The site on the CPSase domain protein (carbamoyl-phosphate synthase small chain) from Gleimia posed a mixed chemical problem: exposed aromatic and aliphatic side chains lay beside charged residues and backbone groups, which are costly to bury without polar partners. A nanobody was mutated against this surface, each mutant being built on and compared with the best design so far, the incumbent. All structures and binding effects were predicted by computation, not measured in the laboratory.

Target sequence: MTNTDALLVFSNGTILRGLSWGARGVTTGSVVVDHSISGYEDALRDNANTSKIVLATSPHIGNVGARGDKPYLAAGFIVRDPAQIVSNWTAEGALEPQLEAHKVVGICGIDTRAVVRLLNANPGMKAGIFSGIALPETVRNLDRNTEIPQSIQTELVNRVVESEQN

Starting nanobody: QVQLQESGGGLVQAGGSLRLSCAASGRTDDILAMAWFRQTPGKEREFVAAIFPGLGTTLYADSVKGRLTISRGNAKNTVSLQMNVLKPDDTAVYYCAAKAARENGHKSYWGQGTQVTVSS

The predicted pose of the binder on its target:
């Protein structure tokens, strides 16, 4: 069993697999796309993004030092490139401890360009990040190439859809 | 509590090949990435290659693309670095590294290093 996996689940039924990053857990909500090269921490701290999921399009997440005196208000953080893990290898990554401390549920290894296209085609669509031990045990035990059972896919999508109704 | 043991270093002539191996032990079920770094005296550790088993992705530094290959080893929790067409500039201590997902973020682990010396 591994706690390295996370799922990005959209209310239209799309499910993407990535790696857990930041806080473990579940968050659902609207996705806000941040196109800035180095301003993603400002997006995480922006009152307008409270309880939202921030998607960063920049390839260089983690290259800017974390500013420690304001809390992150976003609930989730989606990044593309596992190279951020490499970039922070020797320093333990100041960003990830801050994500953990502020309960920002993260996922990395996501094709963020594909997600932007998906969001543009589906205005108002909600998403959820299910990370680490928050994944159903059957999913955590699956090989990477094994399809997630349809009943589990349906359960996860329904959790995202139901969060919209409340 | 991840221990990493490198092996396979040594002396080789320029143009030659060498295979490094690294075995991980201890709490290995949460390893999300393994990597090789190298270091020459007086310089910072330099990234060489990484493998992400969960994504099936490998990454390489530009300086080694096409010559060095990271792969899973034959034994469980082992990675290899195949080093071909070696140059004197590849002389360094090579470190195996692992990044583990923990309940409270990621943690890095390092091996002791293995010397690779490429003579001209």
């Amino acid at each position: 069993m591994t706690n390295t996996d996370a799922l990005l689940v959209f209310s239209n039924g799309t499910i993407l697999r990535g790696l857990s990053w930041g806080a473990r857990g579940v968050t659902t909500g609207s996705v806000v796309v941040d196109h800035s090269i180095s301003g993603y921490e400002d997006a995480l701290r922006d009152n307008a993004n409270t309880s939202k999921i921030v998607l960063a399009t920049s390839p260089h997440i983690g290259n800017v030092g974390a500013r420690g005196d304001k809390p992150y208000l976003a609930a989730g953080f989606i990044v593309r490139d596992p190279a951020q893990i490499v970039s922070n290898w020797t320093a333990e990554g100041a960003l990830e401890p801050q994500l953990e401390a502020h309960k920002v549920v993260g996922i990395c290894g996501i094709d963020t360009r594909a997600v932007v296209r998906l969001l543009n085609a589906n205005p108002g669509m909600k998403a959820g990040i299910f990370s680490g031990i928050a994944l159903p045990e059957t999913v955590r035990n699956l090989d990477r190439n094994t399809e997630i059972p349809q009943s589990i896919q349906t359960e996860l999508v329904n959790r995202v859809v139901e969060s919209e109704q409340n | 509590q991840v221990q990493l043991q490198e092996s396979g270093g040594g002396l080789v002539q320029a143009g030659g090949s060498l295979r490094l191996s690294c075995a991980a032990s201890g709490r290995t079920d949460d390893i999300l990435a393994m990597a090789w770094f190298r270091q020459t005296p007086g310089k910072e550790r330099e990234f060489v290659a990484a493998i992400f088993p969960g994504l099936g992705t490998t990454l390489y530094a530009d300086s080694v693309k096409g010559r060095l290959t990271i792969s899973r080893g034959n034994a469980k929790n082992t990675v290899s670095l195949q080093m071909n067409v070696l140059k004197p500039d590849d002389t360094a201590v090579y470190y195996c590294a692992a990044k583990a997902a923990r309940e409270n973020g990621h943690k890095s682990y390092w091996g002791q290093g293995t010397q690779v010396t490429v003579s001209s």

Residues were numbered sequentially along each chain, not by an antibody scheme. All mutations were in the binder.

The first mutant was p.Lys99Phe + p.Gly105His + p.His106Arg + p.Lys107Arg, in CDR3. Lys99 had rested on target Ile85 and Trp89, and His106 had hydrogen-bonded to target Ser20 and Glu96; the other two made little contact. Once these mutations were introduced, the nanobody became a weaker predicted binder. No reliable pose emerged, and no single mutation could be blamed.

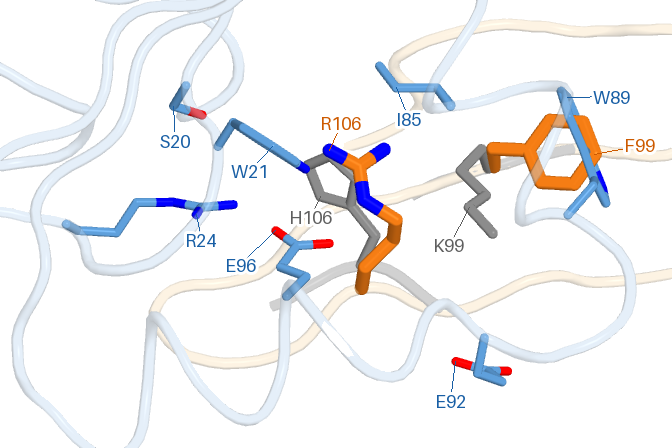
Mutations p.Lys99Phe + p.His106Arg, overlaid on the incumbent's pose near target Ile85, Trp89 and Glu96, with old side chains gray, new ones orange and target residues blue. In every panel, a dashed line is a polar contact in that particular model; the description keeps to bonds found in a majority of the models.

In p.Asp29Ser + p.His106Phe, the histidine was replaced together with a CDR1 aspartate whose backbone had bonded to target Thr2. The computed consequence for complex formation was a gain, and this mutant became the incumbent. Phe106 lay against target Ser20, Trp21 and Arg24 and bonded through its backbone to Glu100, while Ser29 only grazed the target. The phenyl ring may have suited this patch, although neither mutation was tested alone.

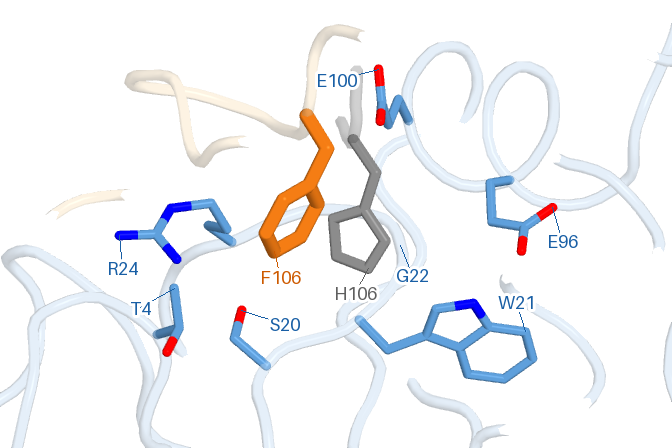
Mutation p.His106Phe beside target Ser20, Trp21, Arg24 and Glu100.

Mutation p.Ile31Asn changed a CDR1 residue that had brushed target Thr4. Predicted affinity stood far below that of the incumbent. The binder could not be placed confidently. So slight a contact did not explain the loss; isoleucine may instead have supported the loop's shape.

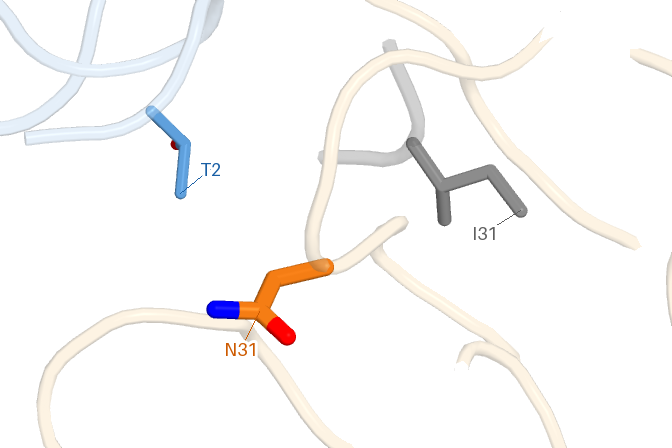
Mutation p.Ile31Asn, overlaid near target Thr2.

Mutation p.Phe106Trp enlarged the ring lying on target Ser20, Trp21 and Arg24. Modelled binding was preserved at about the same level, and the incumbent was retained. The indole left target Trp21, reached Thr4, Glu96 and Glu100, and bonded to the Gly22 backbone. The cost of covering charged groups may have offset these additions.

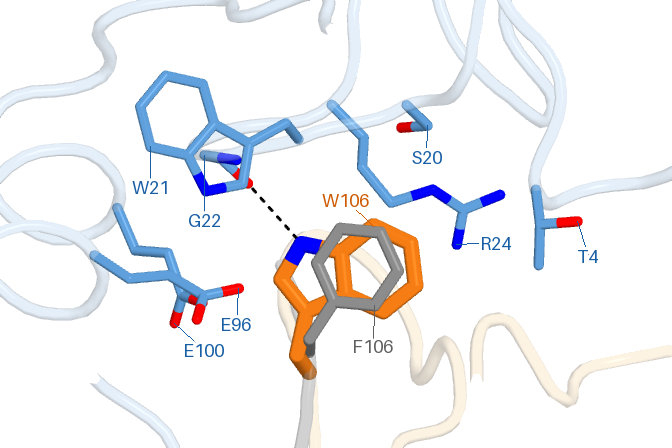
Mutation p.Phe106Trp among target Thr4, Gly22, Arg24 and Glu96.

Mutation p.Gly105Pro replaced a CDR3 glycine at the fringe of target Gly22, Arg24 and Glu100. Checked in silico, it looked like a downgrade. The pose was uncertain, but proline restricts the backbone and lacks an amide hydrogen, and either property could have disturbed the loop.

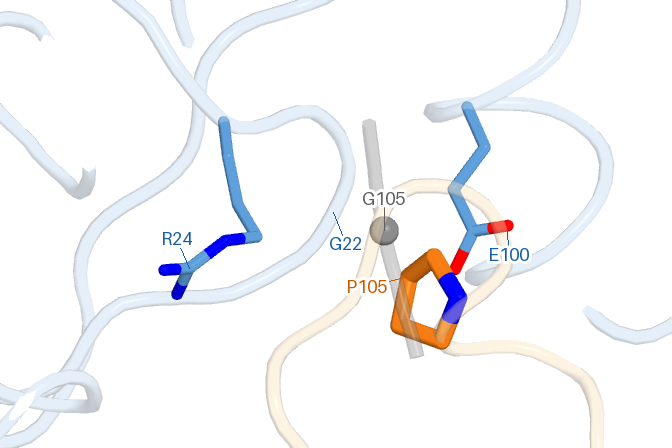
Mutation p.Gly105Pro, overlaid near target Gly22, Arg24 and Glu100.

The pair p.Gly54Asp + p.Asn104Trp altered CDR2 and CDR3 residues whose backbones had bonded to target Arg144 and Arg24, respectively. With both introduced, the nanobody became a much weaker predicted binder. No dependable complex was obtained, and added bulk at either position could have been responsible.

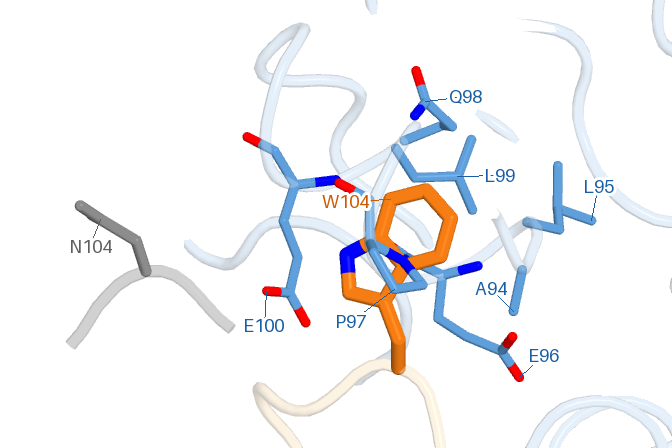
Mutation p.Asn104Trp, overlaid near target Glu96, Pro97 and Glu100.

Mutation p.Leu32Arg placed a charge in CDR1, where leucine had contacted target Thr4, Leu19 and Ile85. The predicted consequence for complex formation was a large gain, and the mutation was carried forward. Arginine kept those contacts, bonded to the target Ser20 backbone and formed a salt bridge with Glu96, although binder Phe106 lost its packing against target Trp21. The arginine's aliphatic stem probably stood in for leucine while its guanidinium satisfied the polar groups beyond.

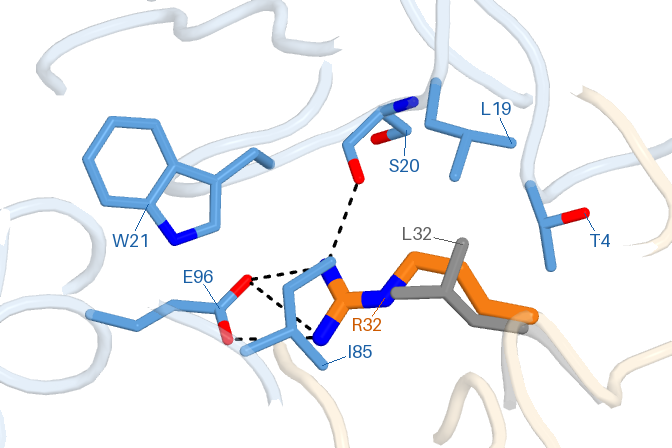
Mutation p.Leu32Arg among target Leu19, Ser20, Ile85 and Glu96.

Mutation p.Asn104Tyr replaced a residue that now only skimmed target Arg24 and Glu100. Computed affinity stood far below that of the incumbent. No trustworthy pose was found; the loop may have been unable to accommodate an aromatic ring here.

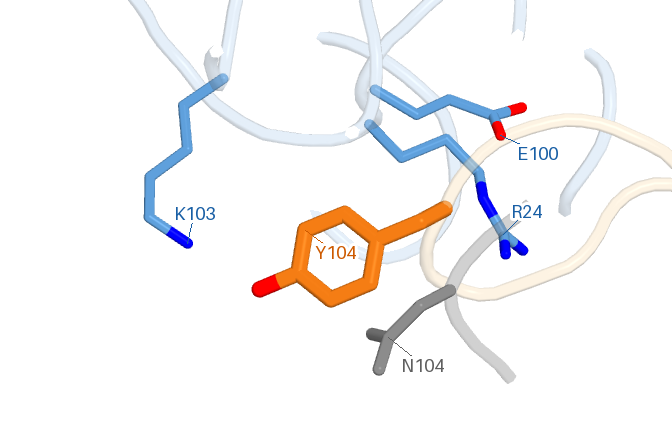
Mutation p.Asn104Tyr, overlaid near target Arg24, Glu100 and Lys103.

Mutation p.Ala98Met lengthened a side chain at the base of CDR3, in marginal contact with target Trp89. Predicted binding was enhanced, giving a new incumbent. Methionine's contact remained marginal, but binder Asp30 and Ala101 now engaged target Asn3, while binder Glu103 lost a backbone bond to target Arg24. The benefit was probably indirect, perhaps through loop packing.

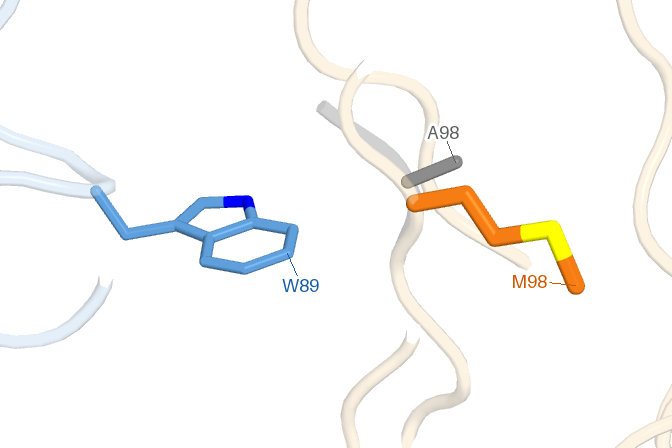
Mutation p.Ala98Met near target Trp89.

The pair p.Arg32Thr + p.Leu55Arg replaced the partner of target Glu96 and a CDR2 leucine covering target Gly18, Leu19, Pro82 and Gly109. In silico, it looked like a severe downgrade. The pose was unresolved. Threonine could not supply the salt bridge, and Arg55 would have brought charge to a largely nonpolar patch; either may have mattered.

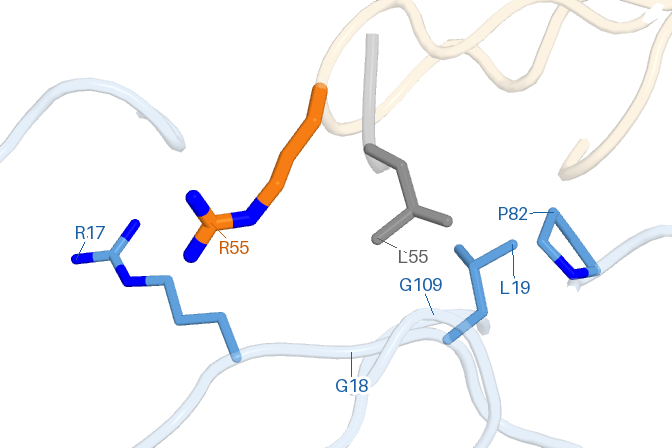
Mutation p.Leu55Arg, overlaid near target Gly18, Leu19, Pro82 and Gly109.

Mutation p.Phe106Trp was then repeated, with the phenylalanine now resting on target Ser20, Arg24 and Glu96. Once it was introduced, the nanobody became a far weaker predicted binder. It had no reliable pose. The earlier, neutral tryptophan had reached target Thr4, Ser20 and Glu96, all now engaged by binder Arg32, suggesting competition for space, although Met98 had also arrived since.

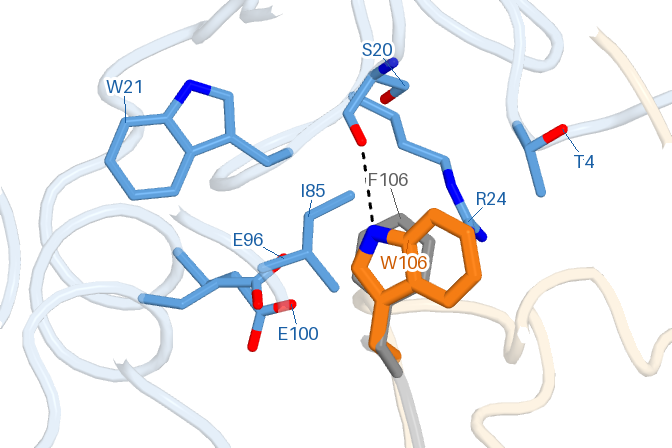
Mutation p.Phe106Trp near target Thr4, Ser20, Arg24 and Glu96.

In p.Ile31Leu + p.Phe52Met + p.Gly54Pro + p.Asn104Ser, only Phe52 had made substantial contact, covering target Leu19, Pro82, Ile85 and Val86. The computed consequence for complex formation was a large loss. No convincing pose remained. Removal of the ring and a proline in CDR2 were plausible causes, but the mutations could not be separated.

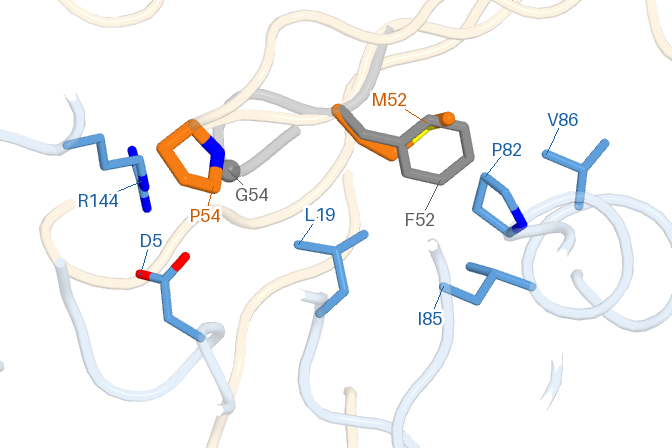
Mutations p.Phe52Met + p.Gly54Pro, overlaid near target Leu19, Pro82, Ile85 and Arg144.

Next came p.Pro53Trp + p.Met98Tyr + p.Lys99Trp + p.Phe106Met. Lys99 had lain on target Ile85 and Trp89, and Phe106 on target Ser20, Arg24 and Glu96; the others were peripheral. Expected affinity stood far below that of the incumbent. The binder's placement was uncertain, and three new aromatic residues may have crowded the loops.

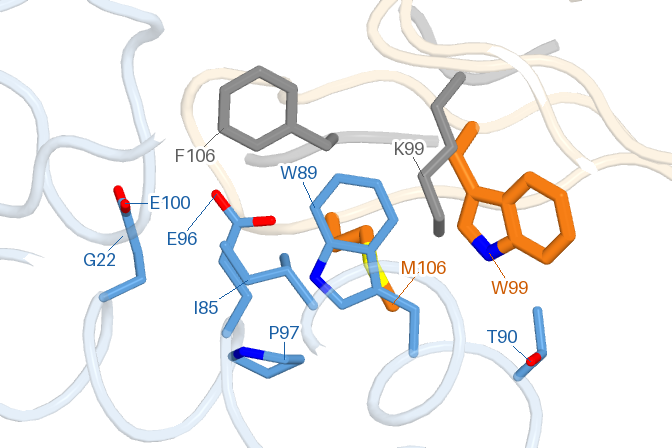
Mutations p.Lys99Trp + p.Phe106Met near target Ile85, Trp89 and Glu96.

Mutation p.Phe52Trp changed only the CDR2 ring covering target Leu19, Pro82, Ile85 and Val86. Modelled binding was greatly diminished. With no secure pose, the cause could only be inferred: this hydrophobic patch seemed to fit a phenyl ring too closely to admit an indole.

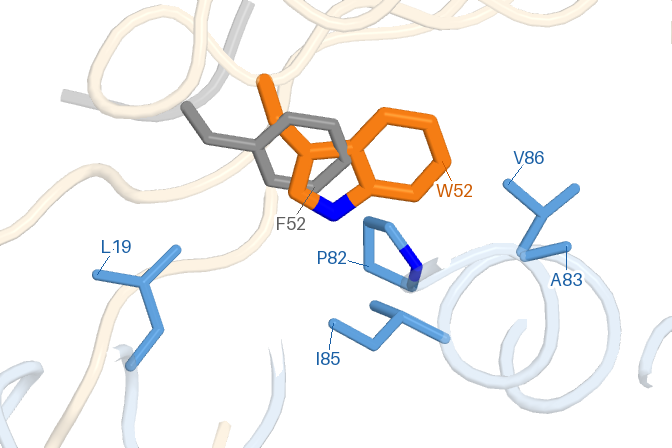
Mutation p.Phe52Trp, overlaid near target Leu19, Pro82, Ile85 and Val86.

In p.Thr57Val + p.Ala97Ser + p.Asn104Asp + p.Gly105Ser, Ala97 had contacted target Trp89 and the Gly105 backbone had bonded to target Arg24, while Thr57 and Asn104 scarcely met the target. Checked in silico, the combination looked like an upgrade, and it became the incumbent. Ser97 kept its packing and added a hydrogen bond to target Trp89, as binder Ser108 lost one. Ser105 retained the backbone bond to target Arg24, binder Glu103 regained its own, and Val57 and Asp104 stayed peripheral. The new bonds may have helped, but no mutation was isolated.

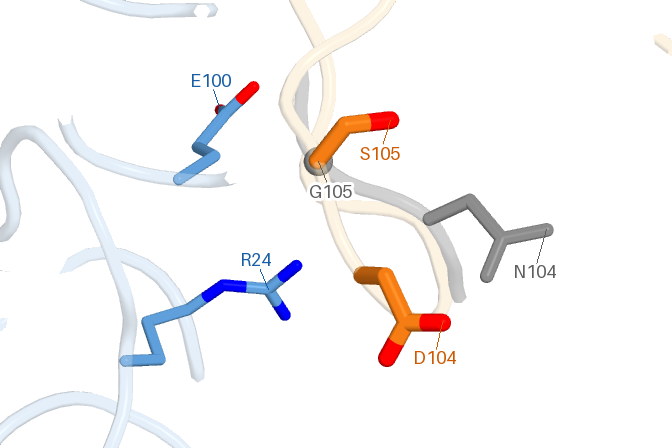
Mutations p.Asn104Asp + p.Gly105Ser beside target Arg24 and Glu100.

Mutation p.Lys99Val shortened the side chain spanning target Ile85 and Trp89. Once it was introduced, the nanobody became a weaker predicted binder. Valine kept contact with target Trp89 but not Ile85, and binder Glu103 lost its bond to target Arg24. Lysine's long methylene chain had probably provided the necessary reach.

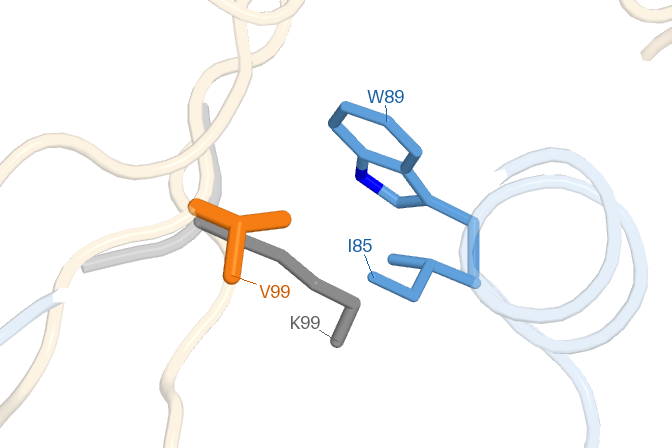
Mutation p.Lys99Val beside target Ile85 and Trp89.

The best design carried p.Asp29Ser + p.Leu32Arg + p.Thr57Val + p.Ala97Ser + p.Ala98Met + p.Asn104Asp + p.Gly105Ser + p.His106Phe. It was predicted to bind far better than the starting nanobody, with a confidently modelled interface.

Final sequence: QVQLQESGGGLVQAGGSLRLSCAASGRTSDIRAMAWFRQTPGKEREFVAAIFPGLGVTLYADSVKGRLTISRGNAKNTVSLQMNVLKPDDTAVYYCSMKAAREDSFKSYWGQGTQVTVSS

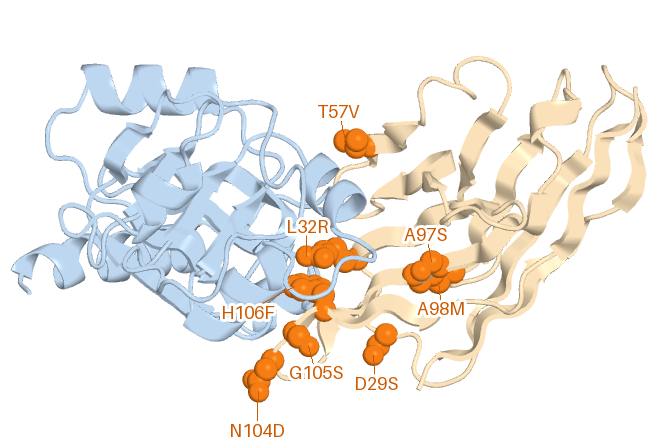
The whole final complex, with the target pale blue, the binder pale orange and side chains differing from the start as orange spheres.

Overall, the predictions favored hydrophobic coverage bordered by matched polar groups. Target Trp89 was enclosed by binder Ala33, Ala35, Phe37, Ser97, Trp110 and the long Lys99, while binder Phe47, Phe52, Leu55 and Leu59 covered the patch around target Leu19, Pro82 and Val86. The clearest gain came from arginine at binder position 32, which joined nonpolar packing to a salt bridge with target Glu96. Alongside it, the models preferred phenylalanine at 106 and small residues at 104 and 105, in a loop whose backbone bonded to target Arg24. In the binder, they disfavored asparagine at 31, tryptophan at 52, valine at 99, tyrosine at 104, proline at 105 and, once Arg32 and Met98 were present, tryptophan at 106.